Interviewer: What surface of the target does the binder cover?

Designer: The target is an HPt domain-containing protein from Alphaproteobacteria. The binder, a 94-residue helical minibinder, lies across a mostly helical face where hydrophobic side chains mingle with charged ones, and reaches the loop at the end of the chain. All structures and binding outcomes here are computational estimates, and none has been measured.

Interviewer: The target sequence is MPHRLHKETPQLVAAFEKRLGNDKIELLSTADCLYASGSKVDFEVVRYIAHRIVGSARLFGCEDLTKPALDVQRLVENGADTDVVIQAVKKLADLIDRKLVEGIPGPDLSGLKLH

The starting binder, our first template, is SDLTEKVIEAFAFSDDEEEQARVFGELMQASKEEVTSVFDQAKKRVSKSDFKLILINAAIVILRILDTSNLSPEEKERVRRVDEVLNTFLARLN

Predicted structure:
Amino acid sequence: MPHRLHKETPQLVAAFEKRLGNDKIELLSTADCLYASGSKVDFEVVRYIAHRIVGSARLFGCEDLTKPALDVQRLVENGADTDVVIQAVKKLADLIDRKLVEGIPGPDLSGLKLH
Amino acid sequence: SDLTEKVIEAFAFSDDEEEQARVFGELMQASKEEVTSVFDQAKKRVSKSDFKLILINAAIVILRILDTSNLSPEEKERVRRVDEVLNTFLARLN
């Protein structure tokens, strides 16, 4: 029996893929700004995007993004050197590209009681 | 009424998209501390499965709002505040 979440899974996957692609673009653009100036605002943008990917990648079946995204988040929070943060961002961006090529599985609804 | 009860009802026990959006609007008006308290209380009041469903449906509402709405800078900051809290709880899921 199709529940609304099951019926909408293709649209949800498409929306998440779009956001993940935009997150990659913004991460890489912000990394260029970090290289140039290293502003606190740019570090916070990186931290927030990484934090969002940690939370949502698990929901959409992209568990292999969780650790790379968490590494970025932690490096910023711990005040790591700019070069170290930039390298971690580029690694995360490459993995995002790979997931977008592979295709996103979508939310795991198994074991949930849907009414 | 209790915002926690509204969140539980709309996100765990309903599939009504309009109700979910309306209740999310109330979360947007709350402080970060209040949103955190709502999710903490919901986690304690419902099963692990129902709490995961709350987080899934809240994440879906955020995806749709950011994808389809023309938000003011203030509205974007309110969504970001809820999103920050939501992703903290998502990161803690087993």

Each design makes substitutions in the template, meaning the best binder so far. Would I56→A with R64→N leave it binding any differently?

Designer: Yes, far more weakly, by prediction. In the binder's fourth helix, I56 rests against target L59, while R64 forms a salt bridge with target E8, close to the like-charged R4. The variant has no reliable docked structure. Shrinking a hydrophobic side chain and removing a charge could both hurt, and their effects can't be separated.

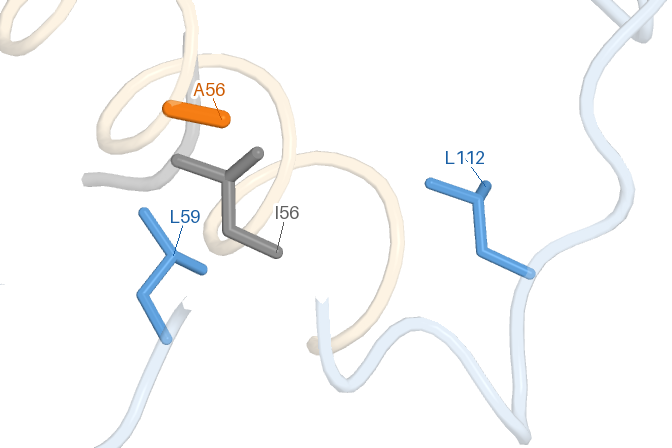
I56→A near target L59 and L112, with the old side chain gray, the new one orange and target residues blue. Dashes in these pictures mark polar contacts in a single prediction; the description keeps to bonds found in a majority of the models.

Interviewer: Would an N87→Q variant outcompete the template?

Designer: No, it is predicted to lose. N87, in the binder's fifth helix, nestles against target H51, R52 and G55. Glutamine retains only the G55 contact. It offers the same amide on a longer arm, which probably suits this close approach less well.

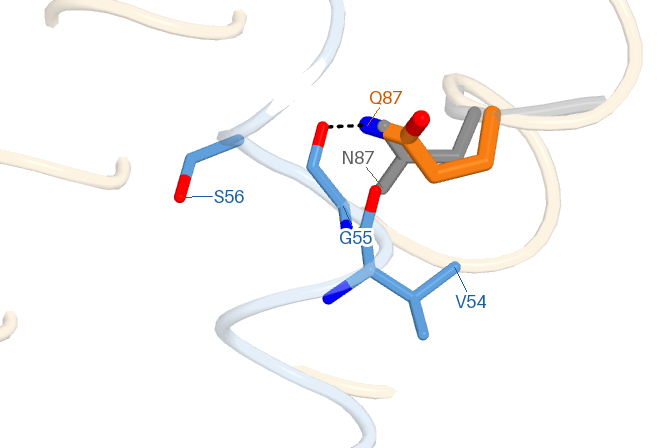
N87→Q beside target V54, G55 and S56, with the old binder laid onto the new pose.

Interviewer: In short, what is the expected effect of L90→Y?

Designer: It is expected to diminish binding greatly. L90, further along that helix, lies against target G55. Tyrosine reaches target L59 as well, but binder T88 loses its hydrogen bond to target H51. Glycine lets a neighboring helix come very close, so I suspect the ring pushes the binder out of position.

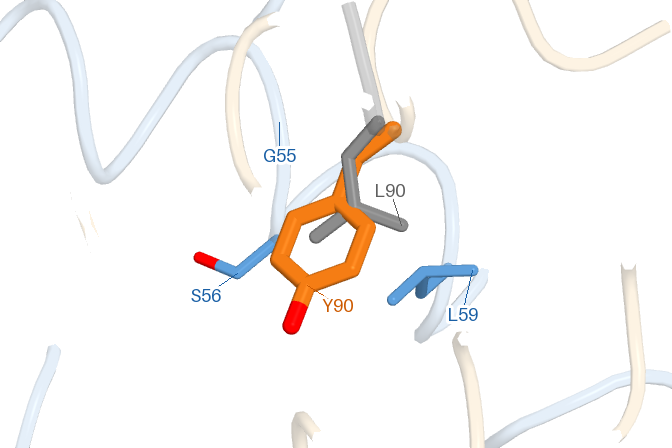
L90→Y with target G55, S56 and L59.

Interviewer: True or false: with I60→Y and R64→K, the binder no longer binds as well as the template.

Designer: False; it is predicted to bind about as well. In the fourth helix, I60 touches target L12. Tyrosine keeps that, extends to R4, L5 and E8, and hydrogen-bonds to E8. Lysine preserves the E8 salt bridge without crowding R4. Binder I56 and N57 also reach target L5, though binder E84 comes near the like-charged target E44. The extra contact brings no net gain, so the template stays.

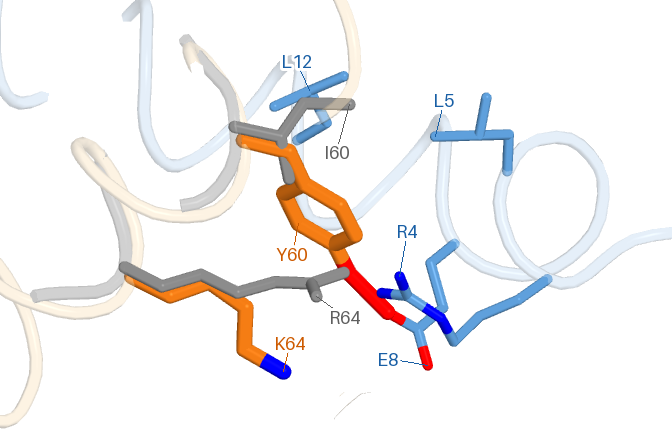
I60→Y and R64→K with target R4, L5, E8 and L12.

Interviewer: With E84→P and N87→Y, is binding tightened or loosened?

Designer: Greatly loosened, by the look of the prediction. In the template, binder E84 pairs with target R47 and its backbone hydrogen-bonds to H51, while N87 sits close against the same target helix. No dependable pose emerges for the variant. Proline may disrupt the fifth helix, tyrosine may be too large, or both.

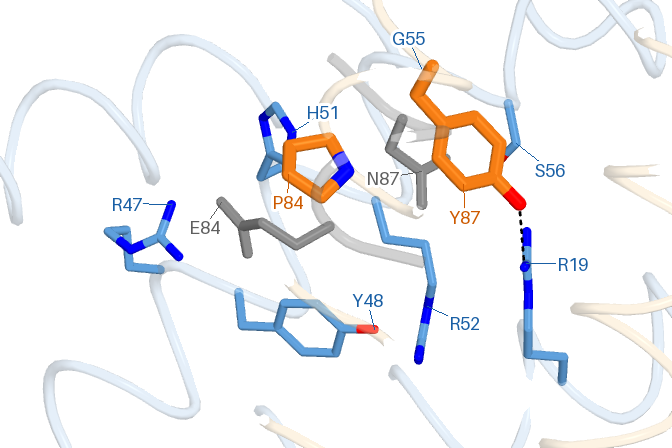
E84→P and N87→Y with target residues including R47, H51, R52 and G55.

Interviewer: Would S49→Y change how it binds?

Designer: Yes, modelled binding is far weaker. S49, early in the fourth helix, hydrogen-bonds to the backbone of G111 in the target's terminal loop. With tyrosine, the binder can't be placed with confidence. Both side chains carry a hydroxyl, but presumably only the small one fits so near that backbone.

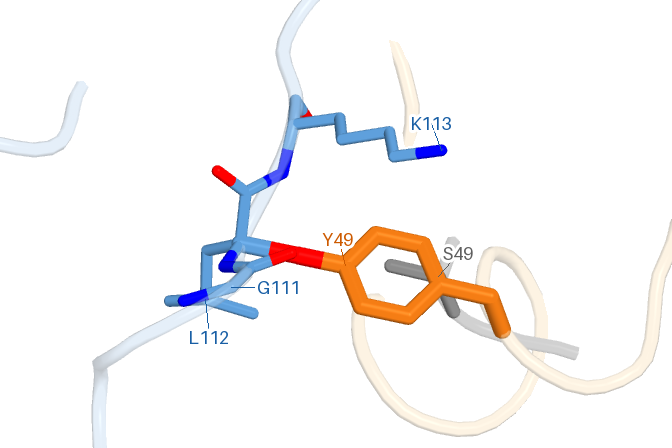
S49→Y beside target G111, L112 and K113.

Interviewer: Would Q20→E outcompete the template?

Designer: Plausibly not; the predictions look evenly matched. Q20, in the second helix, hydrogen-bonds to target R4, and glutamate turns that into a salt bridge. Meanwhile binder D15 loses its backbone hydrogen bond to R4, so the gain and loss may cancel. We keep Q20.

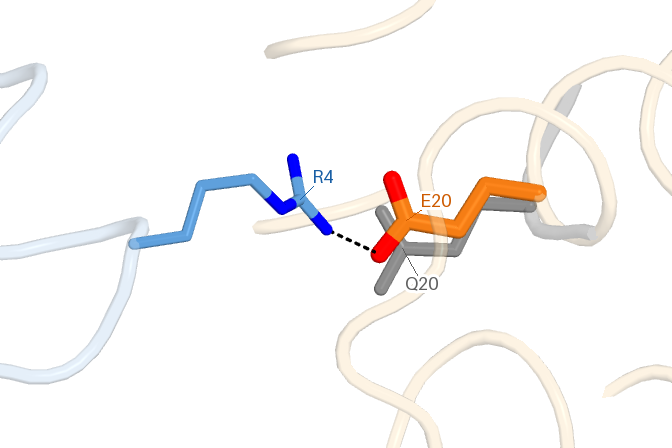
Q20→E with target R4.

Interviewer: What is the expected effect of I60→T with L90→F?

Designer: Binding is expected to fall sharply. Binder I60 normally meets target L12, and L90 meets G55, but this variant yields no trustworthy complex. Threonine brings polarity to a hydrophobic contact, and phenylalanine puts a ring where tyrosine fared badly. That makes position 90 a suspect, without clearing position 60.

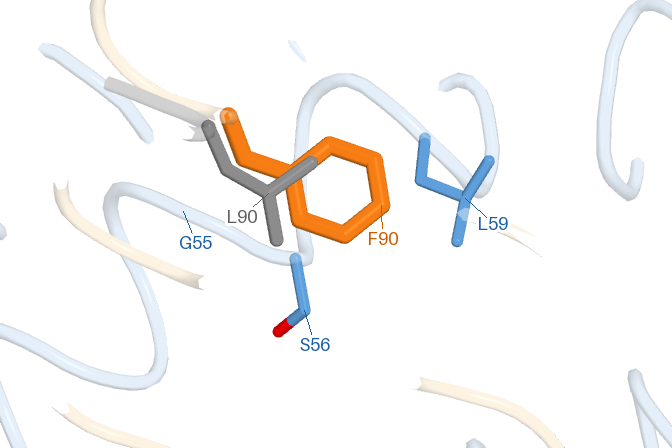
L90→F with target G55, S56 and L59.

Interviewer: True or false: S14→H with I56→L makes it bind less well.

Designer: False; computed binding is about the same. Binder position 14 is in a loop and has no lasting target contact with either residue. Leucine at 56 leans on target L59 just as isoleucine does, consistent with their similar size and hydrophobicity. Binder D15 loses its backbone hydrogen bond to target R4, and neither substitution is kept.

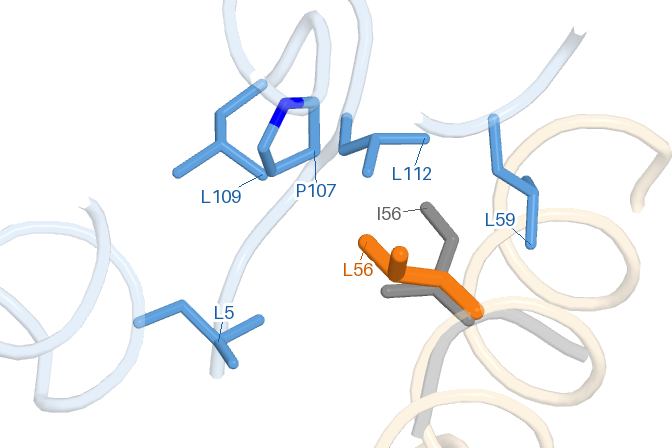
I56→L with target residues including L5, L59, L109 and L112.

Interviewer: Do I60→A and E84→Y tighten or loosen binding?

Designer: They tighten it, in the prediction. Alanine still touches target L12, and binder L63 now does too, while binder I56 and N57 reach target L5. Tyrosine trades the salt bridge with target R47 for a hydrogen bond, and lies along R47, Y48 and H51. Binder R80 loses both its salt bridge to target E44 and its unfavorable closeness to R47, and N87 leaves target H51.

The smaller residue may let the helix settle closer, while the ring covers more surface than glutamate can. Neither can be credited alone, and both enter the new template.

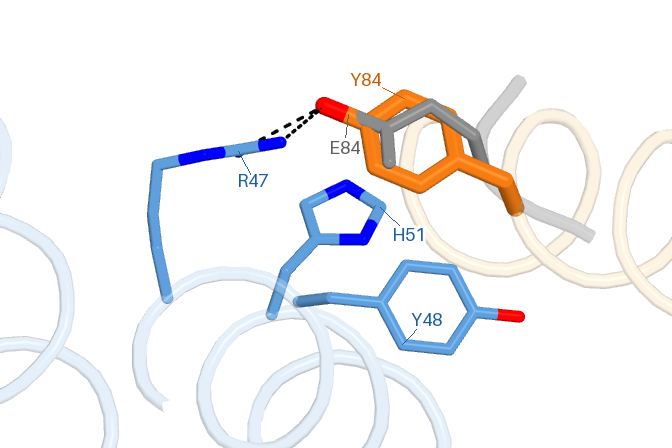
E84→Y with target R47, Y48 and H51.

Interviewer: Would N87→Q make any difference on this template?

Designer: Yes, predicted binding is weaker. Here N87 touches target R52 and G55 and hydrogen-bonds to the backbone of S56. Glutamine keeps all that and adds a hydrogen bond to the S56 side chain. The contacts don't explain the loss.

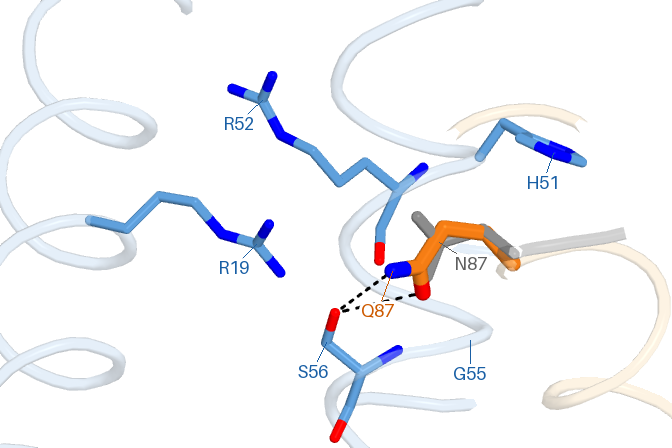
N87→Q with target R19, H51, R52, G55 and S56.

Interviewer: Would D16→S together with N87→Q outcompete the template?

Designer: No, the prediction has it losing. D16, in a binder loop, has no persistent contact, and serine only grazes target R4. Glutamine retains asparagine's contacts, while binder N57 slips away from target L5. Since N87→Q alone is unfavorable, it could account for the result, and serine doesn't rescue it.

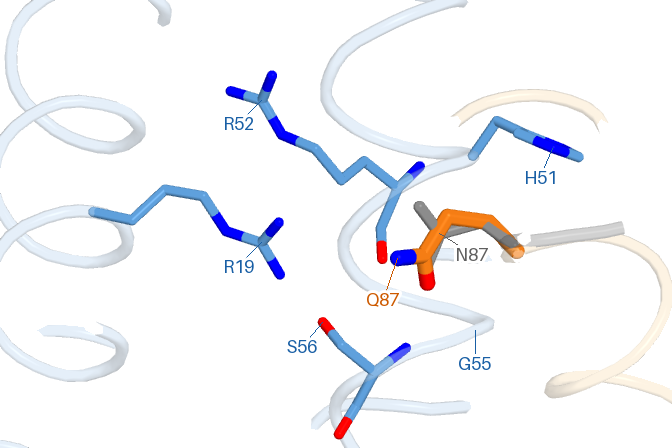
N87→Q, in the design that also carries D16→S, with target R19, H51, R52, G55 and S56.

Interviewer: And the expected effect of L66→E?

Designer: It is expected to enhance binding. L66, in the fourth helix, makes no consistent contact with the target. Glutamate there forms salt bridges with target R19 and R52, although binder N57 loses touch with target L5. The likely benefit is that a negative charge now answers a positive patch that leucine left unused. This becomes the template, carrying A60, E66 and Y84.

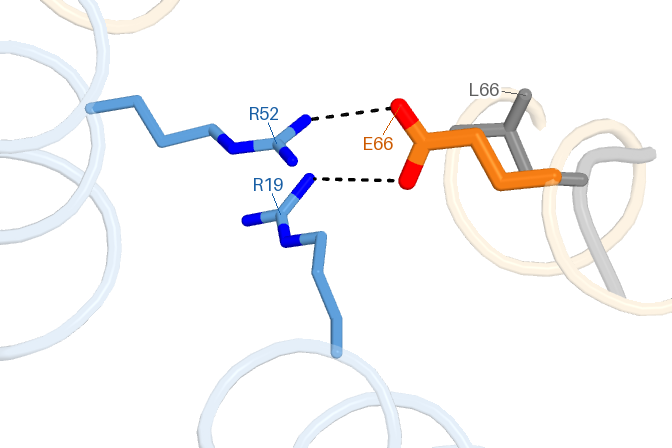
L66→E with target R19 and R52.

Interviewer: True or false: with A21→L and V35→I, it no longer binds as well.

Designer: False; modelled binding is essentially unchanged. These positions, in the binder's second and third helices, don't steadily engage the target before or after. The added bulk apparently has nothing to offer the interface, and it isn't carried forward.

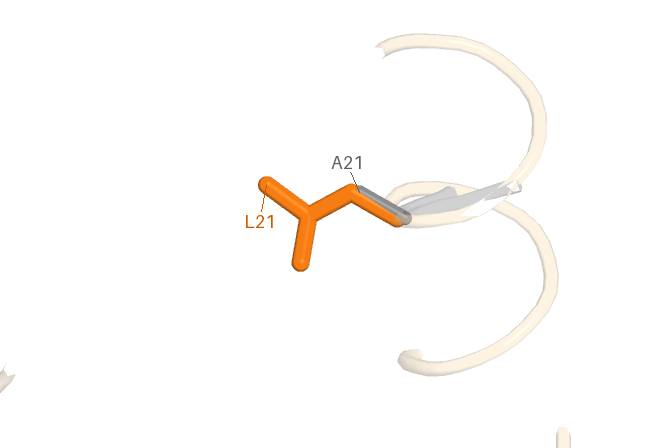
A21→L, with no target residue close enough to be drawn.

Interviewer: With D15→W and Y84→K, is binding tightened or loosened?

Designer: Much loosened, as modelled. Binder D15, in a loop, touches target H3 and holds R4 through hydrogen bonds and a salt bridge. Tryptophan reaches target H3, L5 and L114, but of the bonds to R4 only the one from its own backbone survives. Lysine at 84 still touches target Y48, yet gives up H51 and replaces the hydrogen bond to R47 with a like-charge encounter.

Binder L53 gains target L112, while N87 loses its hold on G55 and S56. Both substitutions spoil a pairing with an arginine, so either could be responsible.

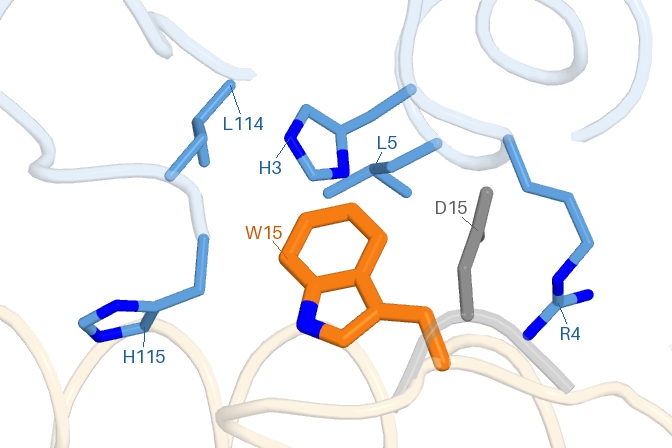
D15→W with target H3, R4, L5, L114 and H115.

Interviewer: With E66 in place, would N87→Q leave binding any different?

Designer: Yes, it is again predicted to be weaker. Glutamine keeps target R52 and the S56 backbone bond and adds a bond to the S56 side chain, but loses G55. Its contacts vary between designs while the outcome holds, which suggests asparagine's shorter reach is the better fit.

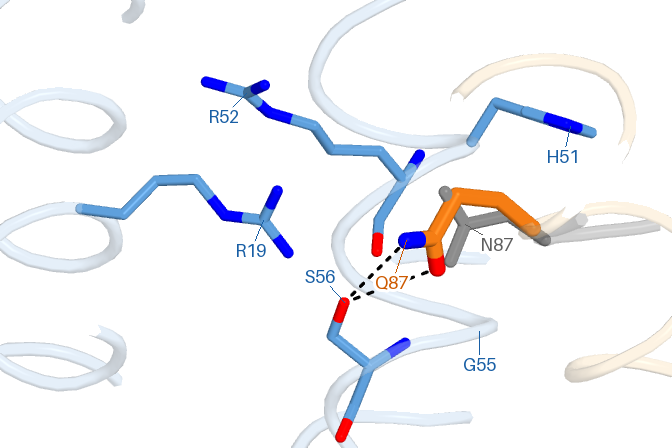
N87→Q on the E66 template, with target R19, H51, R52, G55 and S56.

Interviewer: Would T88→S outcompete the template?

Designer: Plausibly not; they are computed to be about level. Both residues hydrogen-bond from the fifth helix to target H51, so threonine's methyl group seems dispensable. T88 stays.

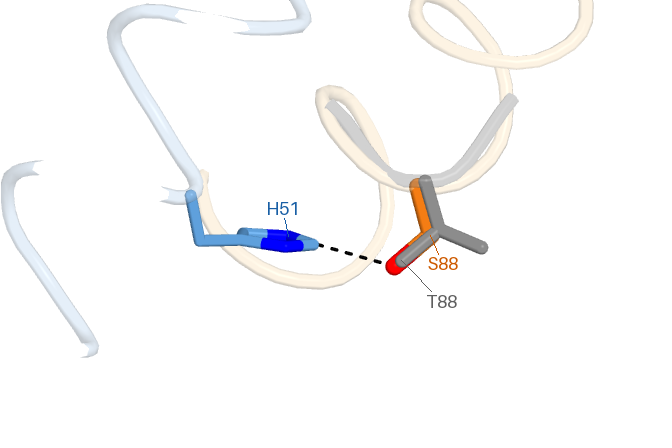
T88→S with target H51.

Interviewer: What is the expected effect of R92→Q?

Designer: Essentially no effect is expected. Near the end of the fifth helix, neither residue keeps up a contact with the target, which probably explains why the charge matters little. The template is unchanged.

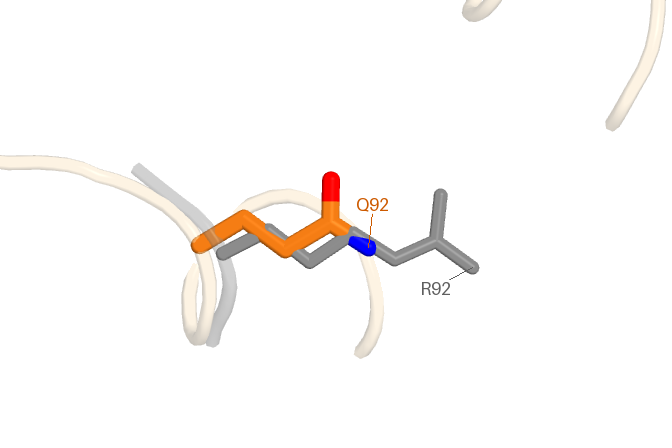
R92→Q, with no target residue near enough to be drawn.

Interviewer: Which design is best overall?

Designer: The one with I60→A, L66→E and E84→Y. It has a confidently modelled interface and is predicted to bind far better than the starting binder.

Its sequence is SDLTEKVIEAFAFSDDEEEQARVFGELMQASKEEVTSVFDQAKKRVSKSDFKLILINAAAVILRIEDTSNLSPEEKERVRRVDYVLNTFLARLN

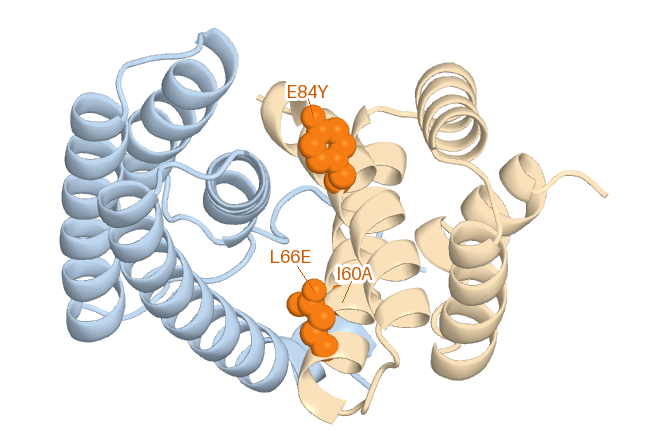
The whole final complex, with the target pale blue, the binder pale orange and side chains that differ from the start as orange spheres.

Interviewer: What does this target want from a binder?

Designer: The predictions favor a hydrophobic center with well-matched polar groups around it. In the best model, binder L53, I56, A60 and L63 meet nonpolar target residues including L114, L5, L59, L12, F16 and F60. Leucine appears acceptable at 56, and position 60 tolerates different sizes, at least alongside other substitutions.

Acidic side chains suit the target's positive patches. Binder E66 and D83 pair with R19 and R52, D67 with K18, and D15 with R4, though only E66 has a benefit shown in isolation. Tyrosine at 84, accompanied by A60, is favored against target R47, Y48 and H51.

Close approaches favor modest side chains: serine at binder position 49 by the terminal loop, asparagine at 87 and leucine at 90 over target G55, and a small hydroxyl-bearing residue at 88 for H51. The predictions argue against rings at 49 or 90 and glutamine at 87, and less directly against proline or lysine at 84. Added contacts alone are a poor guide, and substitutions that stay clear of the target bring no predicted gain.